# Fitting antibody loops to a UPF0102 protein

A surface that mixes hydrophobic and charged groups poses a chemical problem. Covering nonpolar side chains is favorable, but every carboxylate or backbone group stripped of water along the way needs a new partner. The site considered here, on the UPF0102 protein DEV87_07050 from Bacillota, has this character: leucines and a phenylalanine lie near a loop bearing glutamates.

Target sequence: MQFAQKNFYKKLLGRIGENAAVKELKKQGYKILERNYKTRTGEIDVIASDNGVIAFIEVKTRTSDACGVPAEAITAEKRRKYGLTATAYLVKNKLTEAECRFDAVEVENGQINIIKDAFTL

Starting antibody Fv: VH: QVQLQESGGGLVNLGGSMTLSCVASGFESDLQVMSWVRQTPEKTLELVAAINQFANVIYYPDTLKGRVTISRDNAKKTLYLQMSSLNFEDTALYYCARKGSGLRAIAYWGQGTTVTVSS VL: DIELTQSPPSLPVSLGDQVSISCRSSQSIVSDEFLSSLHWYLQKPGQSPKLVIYKISNRASGVPDRFSGSGSGTDFTLKISRVAAEDLGLYFCSQSKGLPLTFGSGTKLEIK

Computed backbone of the complex, before any changes:
Amino acid sequence: MQFAQKNFYKKLLGRIGENAAVKELKKQGYKILERNYKTRTGEIDVIASDNGVIAFIEVKTRTSDACGVPAEAITAEKRRKYGLTATAYLVKNKLTEAECRFDAVEVENGQINIIKDAFTL
Amino acid sequence: QVQLQESGGGLVNLGGSMTLSCVASGFESDLQVMSWVRQTPEKTLELVAAINQFANVIYYPDTLKGRVTISRDNAKKTLYLQMSSLNFEDTALYYCARKGSGLRAIAYWGQGTTVTVSS
Amino acid sequence: DIELTQSPPSLPVSLGDQVSISCRSSQSIVSDEFLSSLHWYLQKPGQSPKLVIYKISNRASGVPDRFSGSGSGTDFTLKISRVAAEDLGLYFCSQSKGLPLTFGSGTKLEIK
Repeated sequence: MQFAQKNFYKKLLGRIGENAAVKELKKQGYKILERNYKTRTGEIDVIASDNGVIAFIEVKTRTSDACGVPAEAITAEKRRKYGLTATAYLVKNKLTEAECRFDAVEVENGQINIIKDAFTL
Repeated sequence: QVQLQESGGGLVNLGGSMTLSCVASGFESDLQVMSWVRQTPEKTLELVAAINQFANVIYYPDTLKGRVTISRDNAKKTLYLQMSSLNFEDTALYYCARKGSGLRAIAYWGQGTTVTVSS
Repeated sequence: DIELTQSPPSLPVSLGDQVSISCRSSQSIVSDEFLSSLHWYLQKPGQSPKLVIYKISNRASGVPDRFSGSGSGTDFTLKISRVAAEDLGLYFCSQSKGLPLTFGSGTKLEIK
């Protein structure tokens, strides 16, 4: 029961952070194309257009904690799987020749930071 | 000042093999579709191969499948074309090509490298 | 695959003329946000192709305003008002609607 309540709280925080990220992305001129795109290789939190560039966006919701672990680096394996998932979206939508990039949105204590070109594969 | 520089062309015997290279410099982002386009002696432009920004979606014309291979090394900013079983119809000027950001069009062409197939 | 047919294949001109080059597509091309559109290139002798018009009607950087593009559906036109010597060469249309991208048959703009 307590484990299930902790999992619910984490899911709620994730949804709040993602909604805030989407709101800020729209304010910055992004057009949201899809949210929570899943395939067998993984999930992409937000897919959006930034002036004709397809942005695959990871939303990082952080809790401020003096004892918290620093943000973990994205592993090569996670980047590869993310690339496969992004490719599946592009193939499905016949957009394999479209310009694209990988962005991140960091959400911490109501502060939202959009990082364009946050990583490469 | 953006630049595409091809190399690796030259004279090659009928049935031979060769590899072309293209080094890209001055671009702000490496995440773009790249392609090889050749121009025949009759001045016809033909797509030879294309590769997406992730190097995992590749296109070859049916007439070239099985004897060409496109690859890219984004760390070295280099595009490759391997060709084998060359025939006289492969004689052409081979261009490295890259789309322009936001243009949907190829905006950057190298100066080309000539492949001449002889007997 | 999308076939592009240009006409005329050769267009002799005098400097100062107004000219039009036609490109007909085997399939309808509707310009969209990401991929689908039609573009024009100029290739001068001994040089690589250079983008002149992208997305039907937009001039590439450094292209003078005597160049204009238009069209929709299957029929597209490049117009040059007051042809200058630097405008001579081989013109290609190209489509980005689908894989593979394809090029027109070419139109040679040359002095009479």

Binder residues are labelled VH or VL and numbered sequentially along each chain, not by an antibody scheme. All structures and binding outcomes here are computer predictions, not measurements. Each mutant is built on, and compared with, the best design so far, called the template.

## CDR-H1 and the surrounding loops

The first mutant changes VH Val33 to Leu in CDR-H1 and VL Phe34 to Gly in CDR-L1, and the predicted effect is destabilizing for binding. One change lengthens an aliphatic side chain, while the other removes a ring and loosens the backbone. Neither the starting design nor the mutant can be placed reliably on the target, so contacts cannot explain the loss.

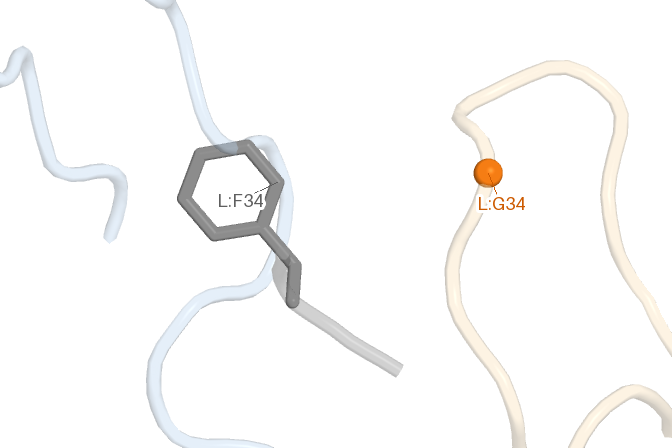
VL Phe34 to Gly, with the old binder overlaid on the new pose and no target residue near enough to draw; close-ups show old side chains in gray, new ones in orange and target residues in blue. Dashes in these pictures mark polar contacts in a single prediction; the discussion ignores those that don't recur across predictions.

Relative to the template, a mutant with VH Gln32 to Phe and VH Val33 to Arg is predicted to bind worse. Adjacent CDR-H1 positions gain bulk, and one gains a positive charge. With the binding geometry still uncertain, either could be responsible.

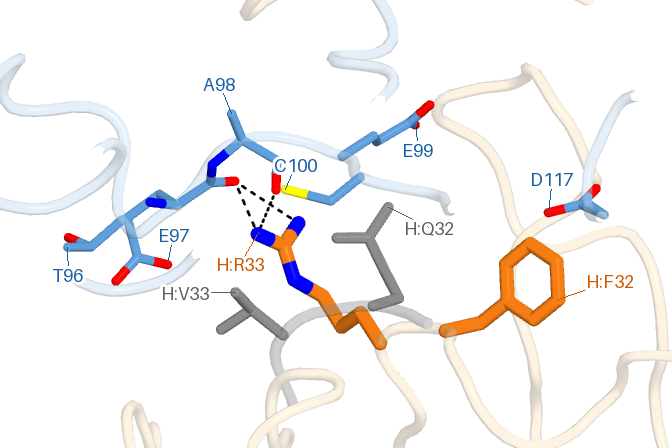
VH Gln32 to Phe and Val33 to Arg, shown with target Thr96 through Cys100 and Asp117.

Carrying VH Gln53 to Leu in CDR-H2 and VH Ser101 to Val in CDR-H3, the binder is about unchanged in predicted binding. Making these polar positions hydrophobic yields no dependable pose, and the starting design remains the template.

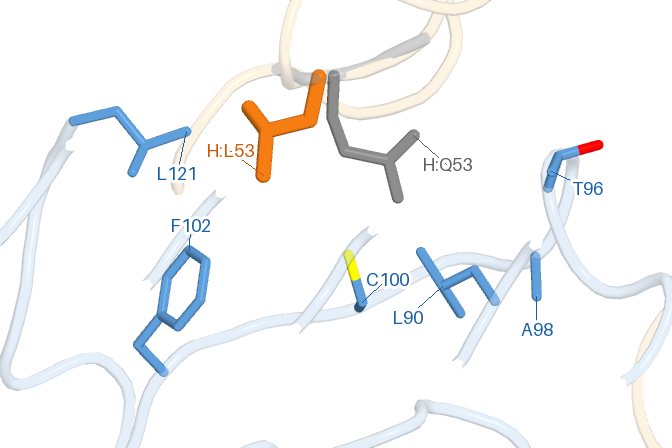
VH Gln53 to Leu, shown with target residues including Leu90, Phe102 and Leu121.

The next mutant combines VH Val33 to Ile, VH Asn52 to Arg and VH Ser101 to Glu, and the computed verdict is roughly neutral. CDR-H1 gains a little bulk, CDR-H2 a positive charge and CDR-H3 a negative one. The placement stays unresolved, and none of the changes is kept.

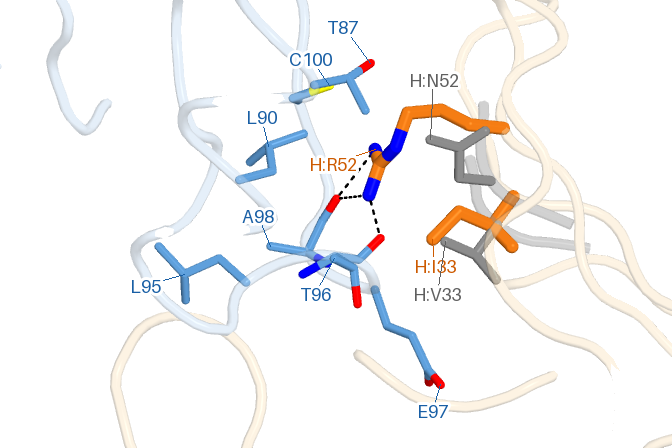
VH Asn52 to Arg and Val33 to Ile, shown with target residues including Thr96, Glu97 and Ala98.

With VH Leu31 to Val and VH Ser101 to Lys, the antibody is expected to bind worse than the template. Valine shortens a hydrophobic side chain in CDR-H1, and lysine adds a long cationic one to CDR-H3. No trustworthy contacts are available to separate their effects.

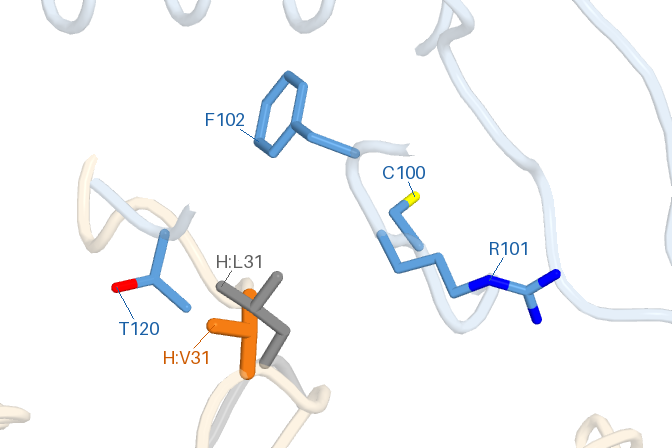
VH Leu31 to Val, shown with target Cys100, Arg101, Phe102 and Thr120.

A mutant carrying VH Phe54 to Val, VL Phe34 to Tyr and VL Leu101 to Lys is impaired in predicted binding. These changes shrink or add polarity to hydrophobic side chains in CDR-H2, CDR-L1 and CDR-L3, respectively. Lost nonpolar surface may matter, though there is no settled pose to support that inference.

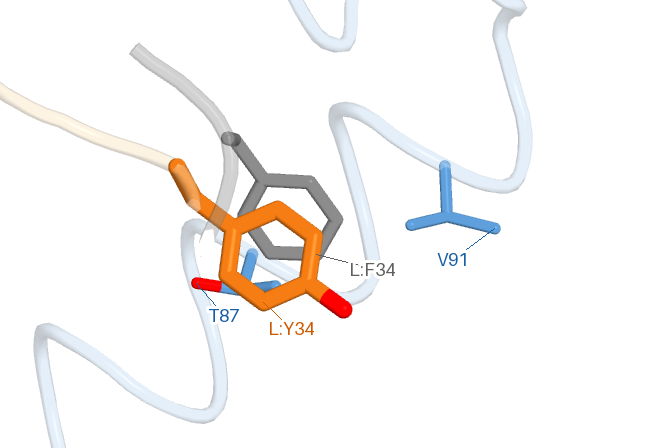
VL Phe34 to Tyr, with the old binder overlaid on the new pose and target Thr87 and Val91 drawn.

## CDR-H2 and its neighbors

Now VH Glu28 changes to Trp, VH Asn52 to Arg and VH Leu103 to Arg, a combination predicted to stabilize binding. It becomes the template and gives the first credible pose. VH Arg52 hydrogen-bonds to the backbone of target Thr96 and Ala98, a natural role for a guanidinium group, which readily donates to carbonyl oxygens. In CDR-H3, VH Arg103 only grazes target Glu99, while VH Trp28 in CDR-H1 makes no lasting contact.

It is tempting to credit VH Arg52, but it also appears in the earlier neutral mutant with VH Ile33 and Glu101. The gain belongs to the combination. Each of its changes makes the binder more positive, which may suit the target's acidic loop.

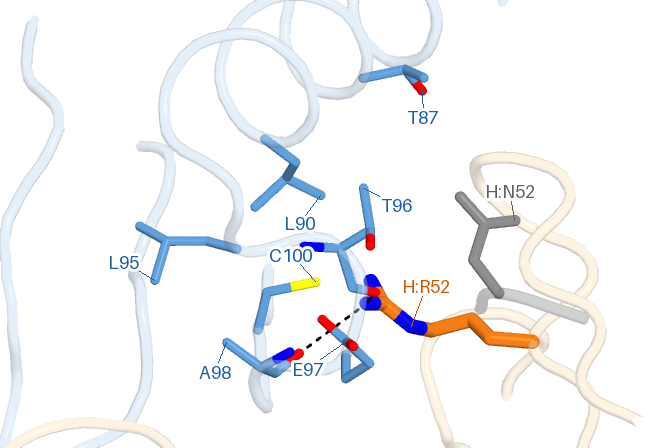
VH Asn52 to Arg, shown with target residues including Leu90, Thr96, Glu97 and Ala98.

Against this template, a mutant with VH Arg52 to Glu, VH Phe54 to Tyr and VH Lys99 to Met is expected to bind far worse. The pose is no longer reliable, so only the old contacts offer clues. Glutamate cannot donate arginine's hydrogen bonds, and methionine removes a CDR-H3 positive charge that lightly touches target Glu97 and Glu99. VH Phe54 rests in a largely nonpolar patch formed by target Gly83, Ala86, Leu90, Cys100, Phe102 and Leu121, where a tyrosine hydroxyl might lack room or a partner. Any of these could contribute.

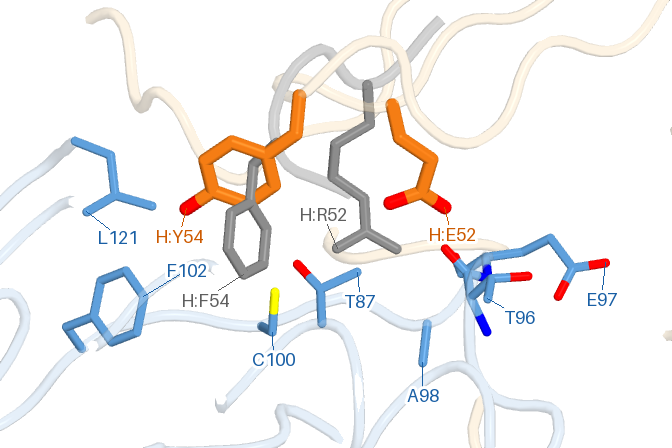
VH Phe54 to Tyr and Arg52 to Glu, overlaid on the earlier pose with target residues including Thr96, Ala98, Phe102 and Leu121.

Carrying VH Ala55 to His and VL Lys55 to Leu, the binder is greatly impaired in modelled binding. Its placement again becomes uncertain. In the template, the small VH Ala55 sits against Thr87 on a target helix, where an imidazole ring may not fit. VL Lys55, in CDR-L2, merely brushes target Asn51, but losing its charge could also matter.

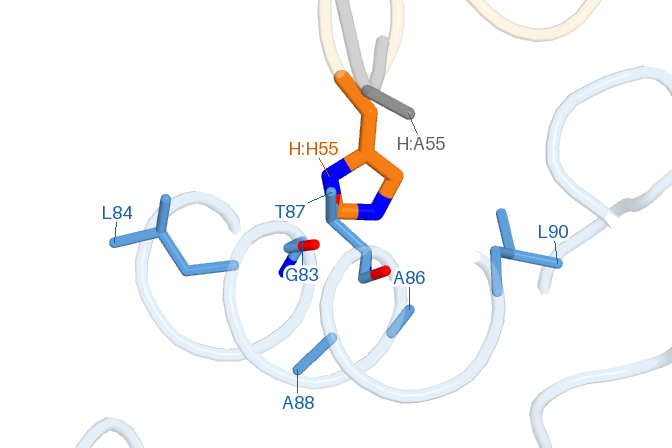
VH Ala55 to His, overlaid on the earlier pose with target residues including Gly83, Thr87 and Leu90.

## The VH loops, from target Glu99 to Leu121

The single change VH Arg104 to Asn is predicted to stabilize binding, and it joins the template. This CDR-H3 position has only marginal contact with target Glu99 before and after, so local contacts do not explain the gain. Elsewhere, VL Glu33 comes to lie against target Gly52, suggesting that the smaller, neutral residue lets the Fv settle differently. More positive charge near a glutamate is evidently not always favored.

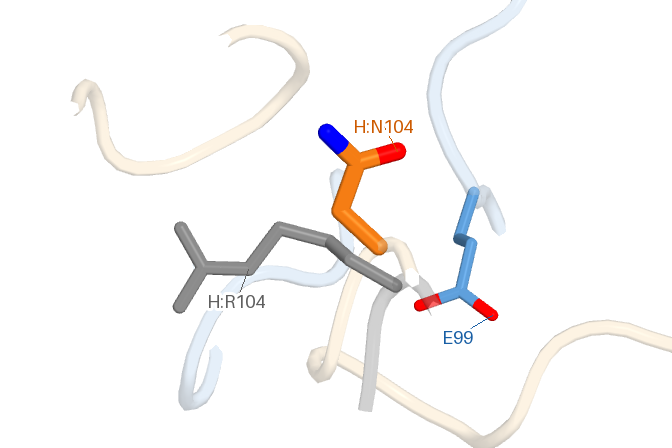
VH Arg104 to Asn, shown with target Glu99.

Relative to that template, a mutant with VH Ser29 to Trp and VH Asp30 to Ser is predicted to bind far worse. In CDR-H1, VH Asp30 lies against target Leu121 and hydrogen-bonds to its backbone; serine does neither and only skims target Phe102. VH Ser29 has a slight contact with target Thr120, whereas tryptophan finds no steady partner.

Packing is also lost between VH Leu31 and target Arg101, and between VH Phe54 and target Phe102, although VH Arg52 gains contact with target Leu90. The loop may have lost an anchor, been displaced by the bulky indole, or both.

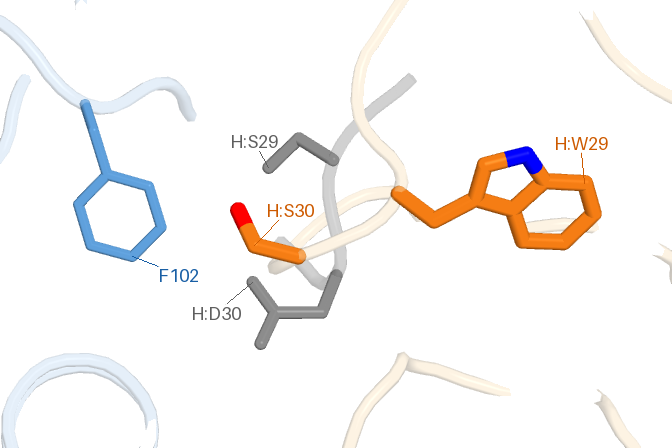
VH Asp30 to Ser and Ser29 to Trp, with the old binder overlaid on the new pose and target Phe102 drawn.

With VH Val33 to Ile and VH Phe54 to Leu, the binder is greatly improved in predicted binding, and both changes are kept. Isoleucine's extra carbon turns a glancing contact with target Glu97 into close packing, a reminder that glutamate has a nonpolar stem. Leucine gives up target Ala86 but retains Gly83, Leu90, Cys100, Phe102 and Leu121, perhaps fitting this patch more comfortably than a rigid ring.

The backbone of VL Leu99 also gains a hydrogen bond to target Glu97, while VH Val57 loses its packing against target Thr96. Neither change can be credited alone.

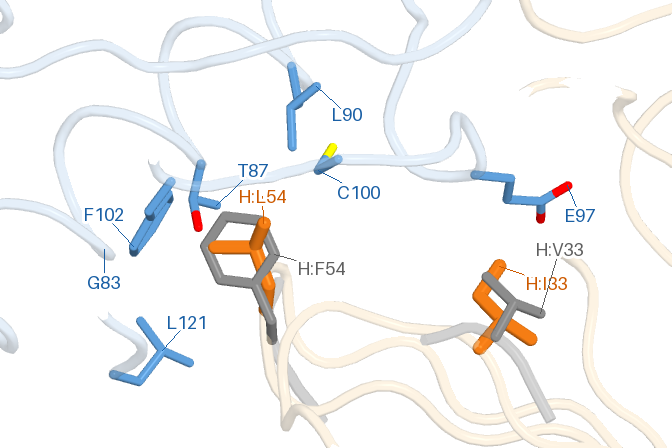
VH Phe54 to Leu and Val33 to Ile, shown with target residues including Leu90, Glu97, Phe102 and Leu121.

Changing VH Asp30 to Glu and VH Leu54 back to Phe is computed to destabilize binding. Glutamate preserves the contacts with target Leu121, the ring regains target Ala86, and VH Val57 meets target Thr96 again. However, VH Leu31 loses its packing against target Leu121, and hydrogen bonds disappear between the VH Ala55 backbone and target Thr87, and between VL Glu33 and the backbone of target Gly52. One or both larger side chains may hold their own partners while nudging others apart.

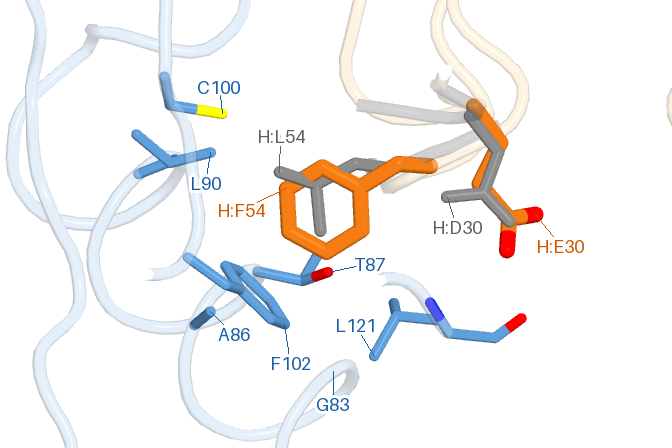
VH Leu54 to Phe and Asp30 to Glu, shown with target residues including Ala86, Thr87, Leu90 and Leu121.

Compared with the template, a mutant with VH Ser101 to Glu is expected to bind about the same, and the change is not kept. Serine lightly touches target Asn51, Val53 and Glu99. In the mutant, VH Glu101 and VH Gly100 hydrogen-bond through their backbones to target Glu99, and VH Ala55 gains packing against target Thr96. The cost of bringing like charges together may offset these additions.

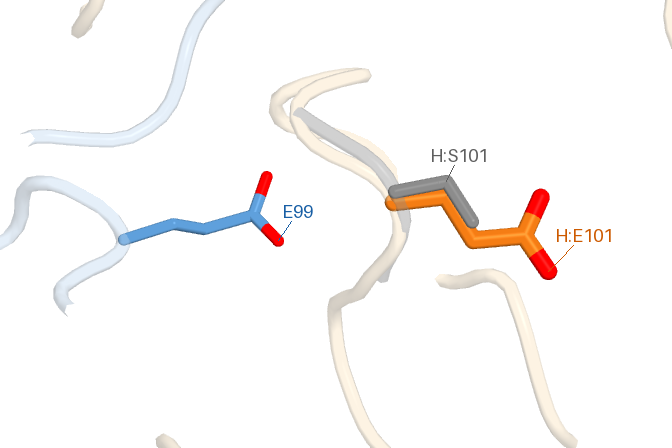
VH Ser101 to Glu, shown with target Glu99.

## The interface as a whole

The best design carries VH Trp28, Ile33, Arg52, Leu54, Arg103 and Asn104, with VL unchanged. It is predicted to bind far better than the start, through a confidently modelled interface.

Final sequence: VH: QVQLQESGGGLVNLGGSMTLSCVASGFWSDLQIMSWVRQTPEKTLELVAAIRQLANVIYYPDTLKGRVTISRDNAKKTLYLQMSSLNFEDTALYYCARKGSGRNAIAYWGQGTTVTVSS VL: DIELTQSPPSLPVSLGDQVSISCRSSQSIVSDEFLSSLHWYLQKPGQSPKLVIYKISNRASGVPDRFSGSGSGTDFTLKISRVAAEDLGLYFCSQSKGLPLTFGSGTKLEIK

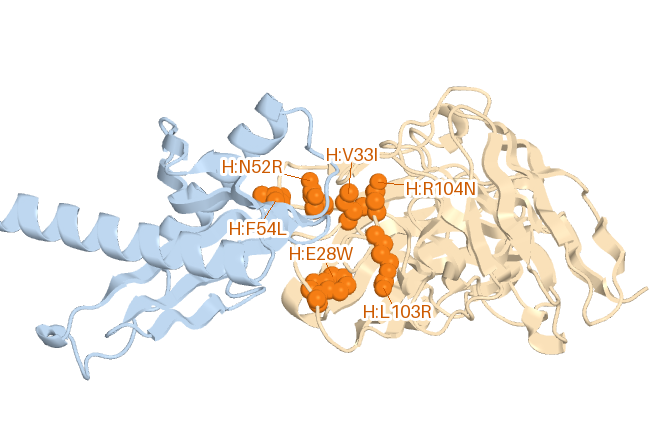
The final complex, with the target in pale blue, the binder in pale orange and side chains that differ from the start as orange spheres.

At the target's hydrophobic patch, the predictions favor medium-sized aliphatic side chains: VH Leu54 against Leu90, Phe102 and Leu121, with VH Leu31 alongside. At its edges they favor a short hydrogen-bonding residue, VH Asp30, at target Leu121, and a small one, VH Ala55, at target Thr87.

Along the acidic loop, the favored design offers a long donor, VH Arg52, to the backbone of target Thr96 and Ala98. Aliphatic VH Ile33 and VL Leu99 meet target Glu97, while the backbone of VH Gly102, Arg103 and Asn104 hydrogen-bonds to target Glu99. Hydrophobic VL Phe34 and Leu35 cover target Leu95, and polar VL Glu33 bonds to target Ser49 and Gly52.

The predictions disfavor combinations that add bulk at VH 29 or 55, replace VH Asp30, reverse the charge at VH 52 or return a ring to VH 54, though none of these changes is tested alone. The one isolated preference is for neutral asparagine over arginine at VH 104.